A minibinder against a streptococcal CPBP endopeptidase

A phenylalanine sat at the heart of the site, touched by the first and second helices of an 88-residue minibinder. It belonged to the target, a CPBP family intramembrane glutamic endopeptidase from Streptococcus hyovaginalis. All structures and binding effects here were computed rather than measured, and may be mistaken.

Target sequence: MLSPLPFKWWHPVVAMVTFVAMLKGNFWILQIFPTSGNSNEQALSAIISYGQGPFAIYGYLIWVGLMAPTFEELFFRLTLMTSYFKESRFYMDVLFSSFCFMAVHMHSWSDFGTPFALTFFLTGVSFGLVFKWTKSIIWVVLLHMANNALANWDLIEAFILH

Starting binder: PSPKEVLKAKLEFVKAIGSVAPSKPDDEDDKEIARLIMLIYLANLKIGHGGMNDASADDEDVKEFIEAMKEENENLKELIENDLKKLQ

This is the structural model for those sequences.
Amino acid sequence: MLSPLPFKWWHPVVAMVTFVAMLKGNFWILQIFPTSGNSNEQALSAIISYGQGPFAIYGYLIWVGLMAPTFEELFFRLTLMTSYFKESRFYMDVLFSSFCFMAVHMHSWSDFGTPFALTFFLTGVSFGLVFKWTKSIIWVVLLHMANNALANWDLIEAFILH
Amino acid sequence: PSPKEVLKAKLEFVKAIGSVAPSKPDDEDDKEIARLIMLIYLANLKIGHGGMNDASADDEDVKEFIEAMKEENENLKELIENDLKKLQ
């Protein structure tokens, strides 16, 4: 599971095309269906309510932007996709890991029926496809970090870039 | 369901799928690495999503993670502990 990373010239192309398709898909899902908010707004509200100041926001951004993507990809892609339905020609390794990824982000049974569930599943499928096609944990971690940075861009701009 | 019940359900779900995963690797070193990854991800759930919704500061796994981080970052330690206390 921790073998040296193969590099092929087409790996960046596949990673970027899949990432853009994911962003467009998630954007359209959220445009079609009303939402009640997202985890970034809930995290910011909690930090403000607790009176933590800018250091709490920096800690949040480091965690959600760097640490969580790393740990989640190590578990859902590196571990789950090599343990369940490994190298399935029917992509059951991608589908199973993506369902588990979606499931851990739900906060109630009713959340499974919301557009957020669909966006987490699509995101999981996208990262799973990149991992399956490139065999690179580094590419999926980088894409996941990029996705979380985009999701928190307003905070990054306000508190890091000014 | 309460934030504590949700976190416990997520932790048990991750333990269930992660315990089967360690039993599948072809190599004993891969089995050990998979187990470590599961433990790190369980800690991530407790600090990240569970930390803002966690109603218990006495959770042993969260305490272990916080203790491991104390040597690395005083600001992160204070943030994590304050978030846990504010959710009580």
């Amino acid at each position: 599971m921790l073998s040296p990373l193969p590099f092929k010239w087409w790996h960046p192309v596949v990673a970027m095309v899949t990432f853009v398709a994911m962003l467009k898909g998630n954007f359209w899902i959220l445009q079609i269906f009303p939402t009640s908010g997202n985890s970034n707004e809930q995290a910011l509200s909690a930090i403000i309510s607790y009176g933590q100041g800018p250091f709490a926001i920096y800690g949040y951004l480091i965690w959600v932007g760097l640490m969580a993507p790393t740990f989640e990809e190590l578990f859902f892609r590196l571990t789950l996709m090599t343990s369940y339905f490994k190298e399935s020609r029917f992509y059951m390794d991608v589908l199973f890991s993506s369902f588990c990824f979606m499931a851990v982000h739900m906060h109630s049974w009713s959340d499974f029926g919301t557009p957020f569930a669909l966006t987490f599943f699509l995101t999981g499928v996208s990262f799973g496809l990149v991992f399956k096609w490139t065999k690179s944990i580094i590419w999926v971690v980088l894409l996941h970090m990029a996705n979380n940075a985009l999701a928190n861009w307003d905070l990054i701009e306000a508190f890091i870039l000014h | 369901p309460s934030p504590k019940e949700v976190l416990k359900a997520k932790l048990e779900f991750v333990k269930a799928i992660g315990s089967v995963a360690p039993s599948k690797p072809d190599d004993e070193d891969d089995k050990e690495i998979a187990r470590l990854i599961m433990l790190i991800y369980l800690a991530n759930l407790k600090i990240g999503h569970g930390g803002m919704n966690d109603a218990s500061a006495d959770d042993e796994d969260v305490k272990e993670f916080i203790e491991a981080m104390k040597e690395e970052n005083e600001n992160l330690k204070e943030l994590i502990e304050n978030d846990l206390k504010k959710l009580q």

Each variant was compared with the template, the best design up to that point. Replacements always refer to the binder.

E72→F replaced a helix 3 glutamate that had no lasting contact with the target. In predicted binding, the advantage went to the template by a wide margin. The variant could not be placed reliably, so contacts offered no explanation.

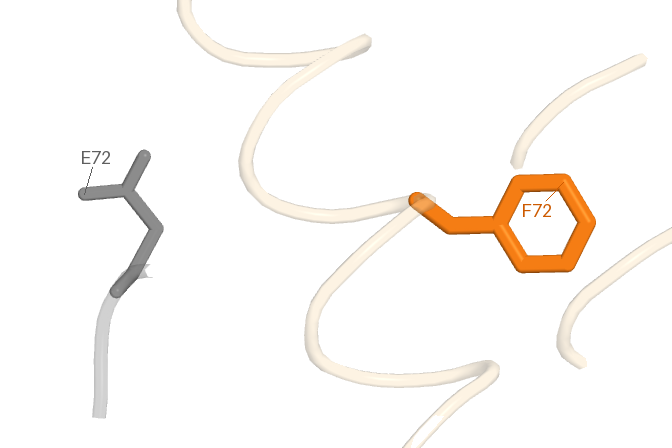
E72→F on the template's pose, with the old side chain gray, the new one orange and no target residue (blue in other close-ups) near enough to draw. These views use one predicted model apiece and draw its polar contacts as dashes; a bond that most other predictions lack is treated as absent in the text.

G51→I changed a helix 2 glycine that made no steady contact. Next to the template, this variant was predicted to bind far better. The pose shifted, I51 lay against the target's Y60 and W63, and binder N44 gained a backbone hydrogen bond to W63. The branched hydrocarbon probably covered aromatic surface that glycine had left bare. This variant became the template.

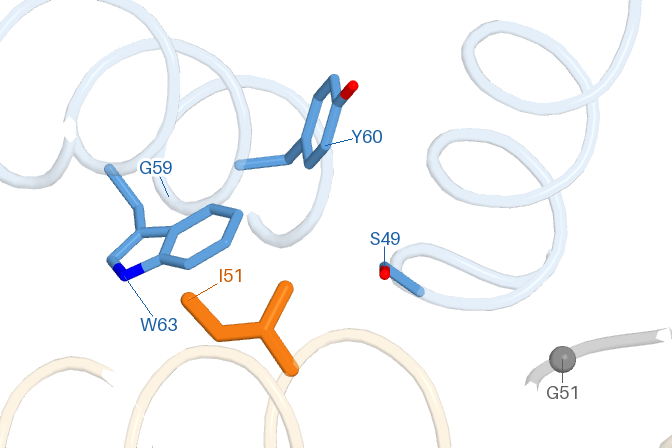
G51→I, with the old binder laid onto the new pose, beside target S49, G59, Y60 and W63.

V20→P, F65→M and K77→E came together. V20 had rested on the target's Y84, while the other two, in helix 3, had no regular partners. The expected effect on affinity was strongly detrimental, and no dependable pose emerged. Proline may have disrupted helix 1, but its effect was not isolated.

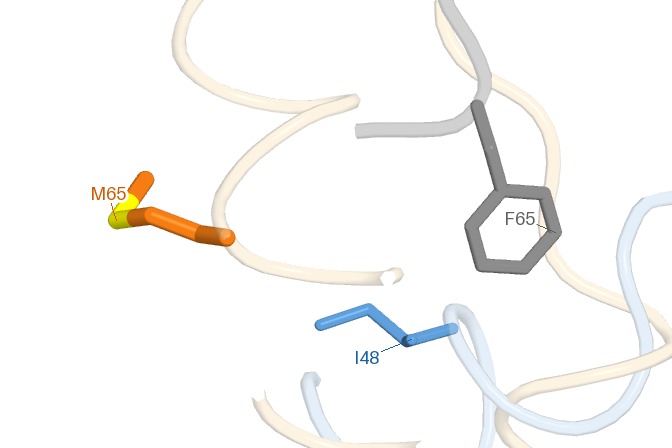
F65→M on the template's pose, near target I48.

D54→Y altered a loop residue with no settled contact. The modelled interface was likely about as good as the template's. The tyrosine found no partner either. Binder S23 gained a hydrogen bond to the backbone of target S83, and binder K24 no longer sat near the like-charged target K86, without evident benefit.

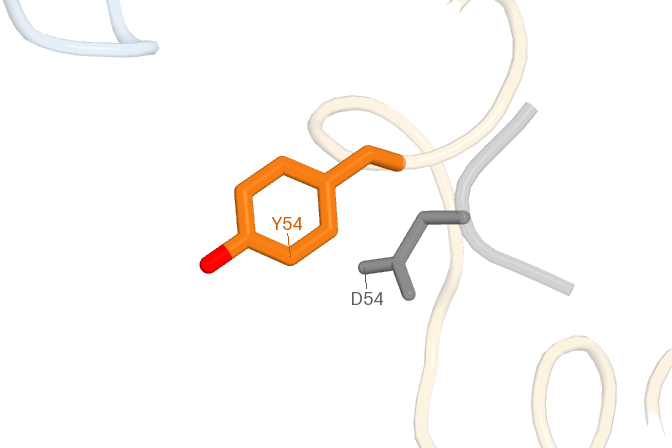
D54→Y, with no target residue close enough to draw.

K10→I, V14→Q and M52→L changed three interface residues. K10 had touched target V104 and hydrogen-bonded to its backbone, V14 had met target F75, and M52 target W63. The binding prediction heavily favored the template, and the variant's placement was uncertain. Losing the lysine's bond or putting a polar amide against F75 could have been costly, although the three effects could not be separated.

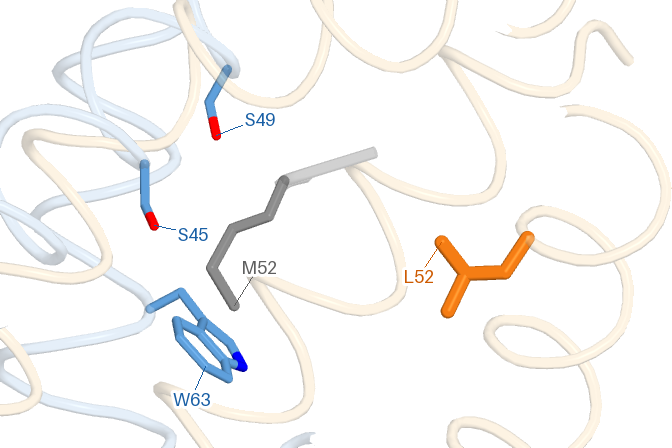
M52→L on the template's pose, near target S45, S49 and W63.

P25→I replaced a loop proline that had no stable hold on the target. The variant was computed to bind better than the template. I25 settled against target S83, and binder K24 met target S83 and Y84 while leaving K86. Since relief of that repulsion had brought no gain with D54→Y, the added packing was the likelier cause. This replacement was carried forward.

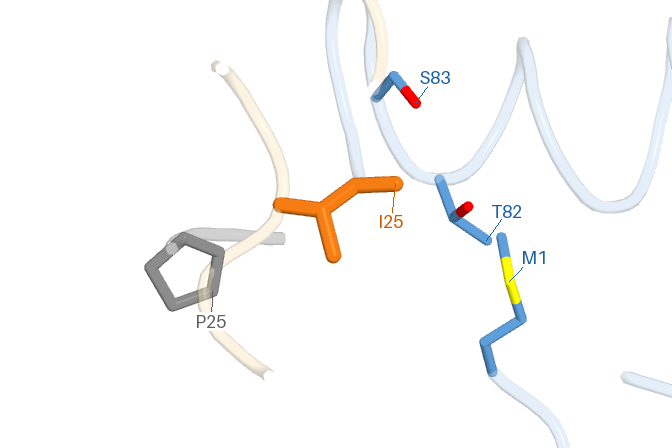
P25→I, with the old binder laid onto the new pose, beside target M1, T82 and S83.

A21→V, N44→W and D54→Q followed. On the target, A21 had grazed T79, S83 and Y84, N44 had hydrogen-bonded to W63 and touched W63 and F71, and D54 had brushed Q52. The predicted effect on affinity was severely detrimental. V21 pressed on target T79 and S83, while Q54 made no lasting contact. W44 touched target W63, A68, F71 and E72 but lost the hydrogen bonds, and binder I51 and M52 came off target Y60. The bulky indole may have wedged helix 2 away, though its companions could share the blame.

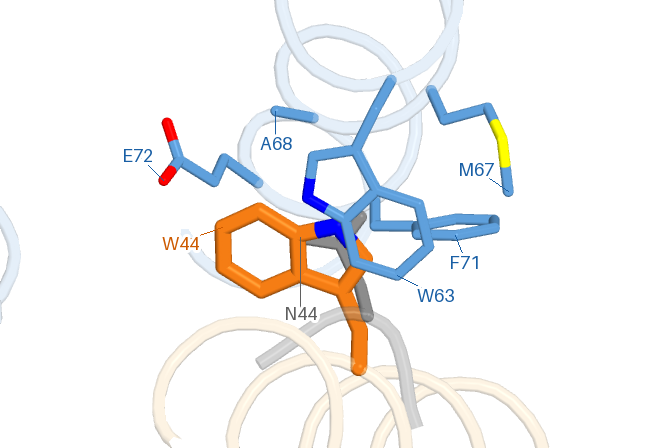
N44→W among target W63, M67, A68, F71 and E72.

E72→F was tried again on the updated template, where the glutamate still lacked a partner. The computed interface was likely far worse than the template's. Again there was no trustworthy pose to interpret.

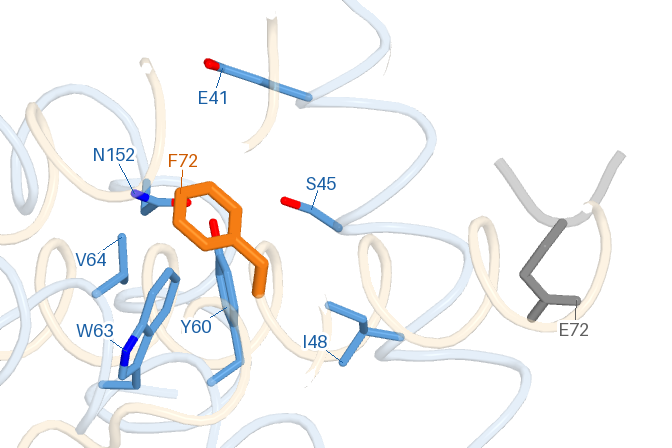
E72→F on the template's pose, near target residues including Y60, W63 and V64.

M38→T shortened a helix 2 residue that lay against target F75. Predicted binding was roughly tied with the template's. Threonine still reached F75, suggesting that methionine's length was unnecessary. The template kept M38.

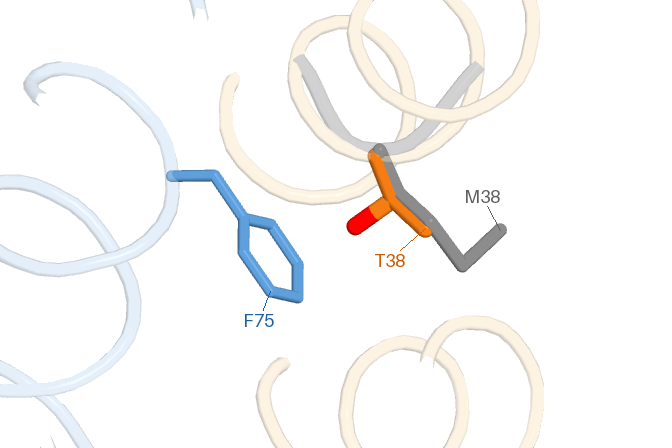
M38→T beside target F75.

M38→T was then combined with I40→V and N44→D. M38 had touched target F75, I40 and N44 had touched target F71, and N44 had also lain against and bonded to target W63. The variant was expected to bind about as well as the template. The contacts with both phenylalanines survived, and D44 kept a hydrogen bond to W63, though it lost the backbone bond and sat near the negative target E72. Aspartate's resemblance to asparagine in size probably made it tolerable. None of these was carried forward.

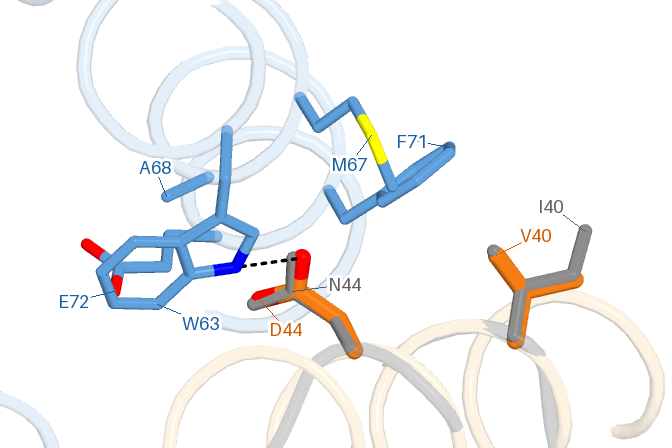
N44→D and I40→V among target W63, M67, A68, F71 and E72.

A21→H enlarged the helix 1 alanine that skimmed target T79, S83 and Y84. The modelled effect on affinity was highly detrimental. Histidine made no steady contact, binder K24 left target S83, and binder D30 lost its hydrogen bond to the backbone of target M1. The ring presumably did not fit where a methyl group had.

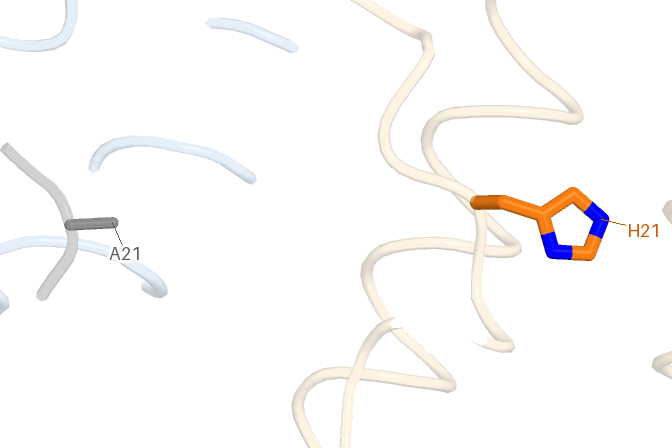
A21→H, with the old binder laid onto the new pose and no target residue close enough to draw.

G50→F, D54→Y and E72→F added three aromatic rings. Of the old residues, only D54 had even brushed the target, at Q52. The predicted interface was likely better than the template's. Y54 met target A56, and F72 met target M67 and F71, while F50 found no partner. Binder I47 gained target M67 and I51 gained target G59, whereas K10 lost its bond to the backbone of target M106 and N44 left F71. Tried singly on earlier templates, Y54 had been neutral and F72 very unfavorable, so the gain seemed to depend on context. All three entered the template.

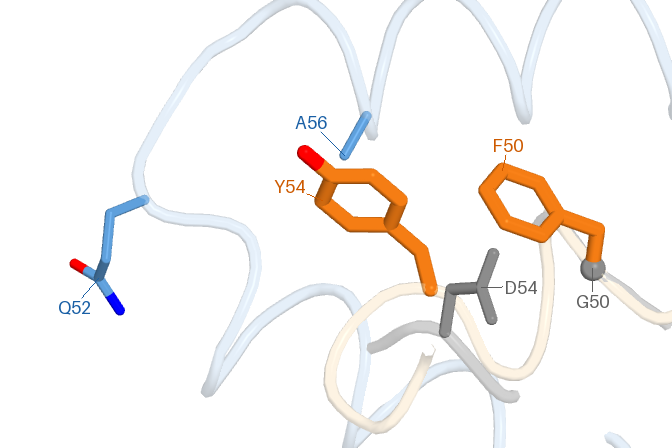
D54→Y and G50→F near target Q52 and A56.

N44→Q lengthened the asparagine that hydrogen-bonded to target W63. In computed binding, the template held a large advantage. Glutamine touched target W63 and F71 without those bonds, binder I47 lost target M67, and I51 lost target G59 and Y60. As with tryptophan, extra length probably displaced this end of helix 2.

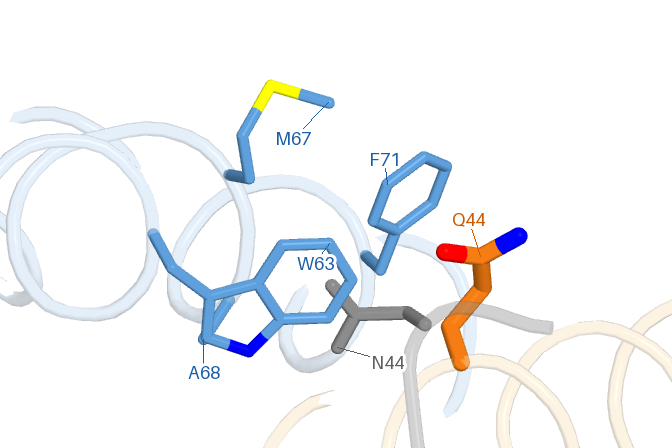
N44→Q among target W63, M67, A68 and F71.

Y41→W enlarged a helix 2 tyrosine nestled against target E72, F75 and F76. The variant was predicted to bind far worse than the template. No reliable pose was found, perhaps because the fused rings were too large for the pocket.

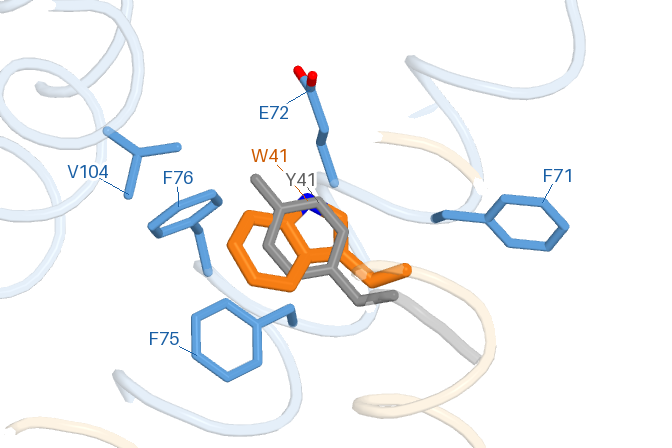
Y41→W among target F71, E72, F75, F76 and V104.

Y41→F removed the hydroxyl from the same tyrosine, in the same pocket. Little or no effect on affinity was expected. Phenylalanine kept target E72, F75 and F76 as partners, suggesting that the ring mattered more than the hydroxyl. Y41 stayed.

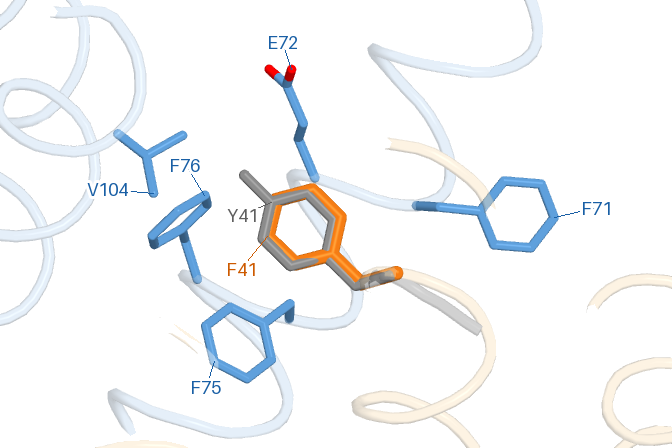
Y41→F among target F71, E72, F75, F76 and V104.

The best design overall carried P25→I, G50→F, G51→I, D54→Y and E72→F. It was predicted to bind far better than the start, with a confidently modelled interface.

Final binder: PSPKEVLKAKLEFVKAIGSVAPSKIDDEDDKEIARLIMLIYLANLKIGHFIMNYASADDEDVKEFIEAMKEFNENLKELIENDLKKLQ

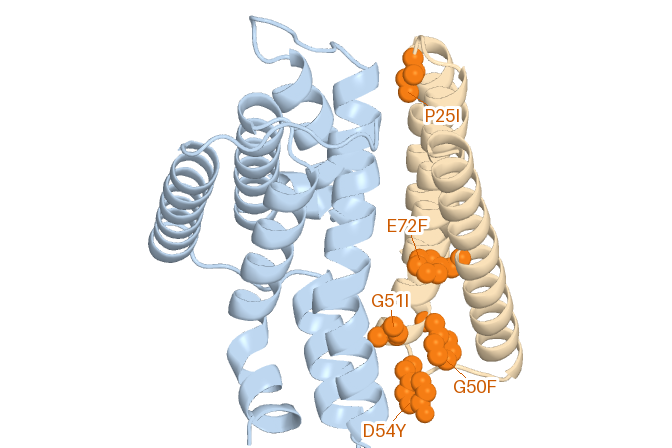
The final complex, with the target pale blue, the binder pale orange and side chains that differ from the start as orange spheres.

The predictions favored a largely hydrophobic binder face, with V14, I17, I37, M38 and Y41 gathered around target F75 and K10 hydrogen-bonding to target V104 and H107. Binder position 41 called for a single aromatic ring, position 44 for a short polar side chain able to bond to target W63, and position 51 for a hydrophobe such as isoleucine against target Y60 and W63. Isoleucine at binder position 25 helped beside target S83, while aromatics at 50, 54 and 72 improved the prediction only when introduced together. Binder positions 38 and 40 tolerated smaller side chains. The predictions argued against tryptophan at 41, longer residues at 44, histidine at 21 and phenylalanine alone at 72, and, less certainly, against proline at 20 or disturbing K10 and V14.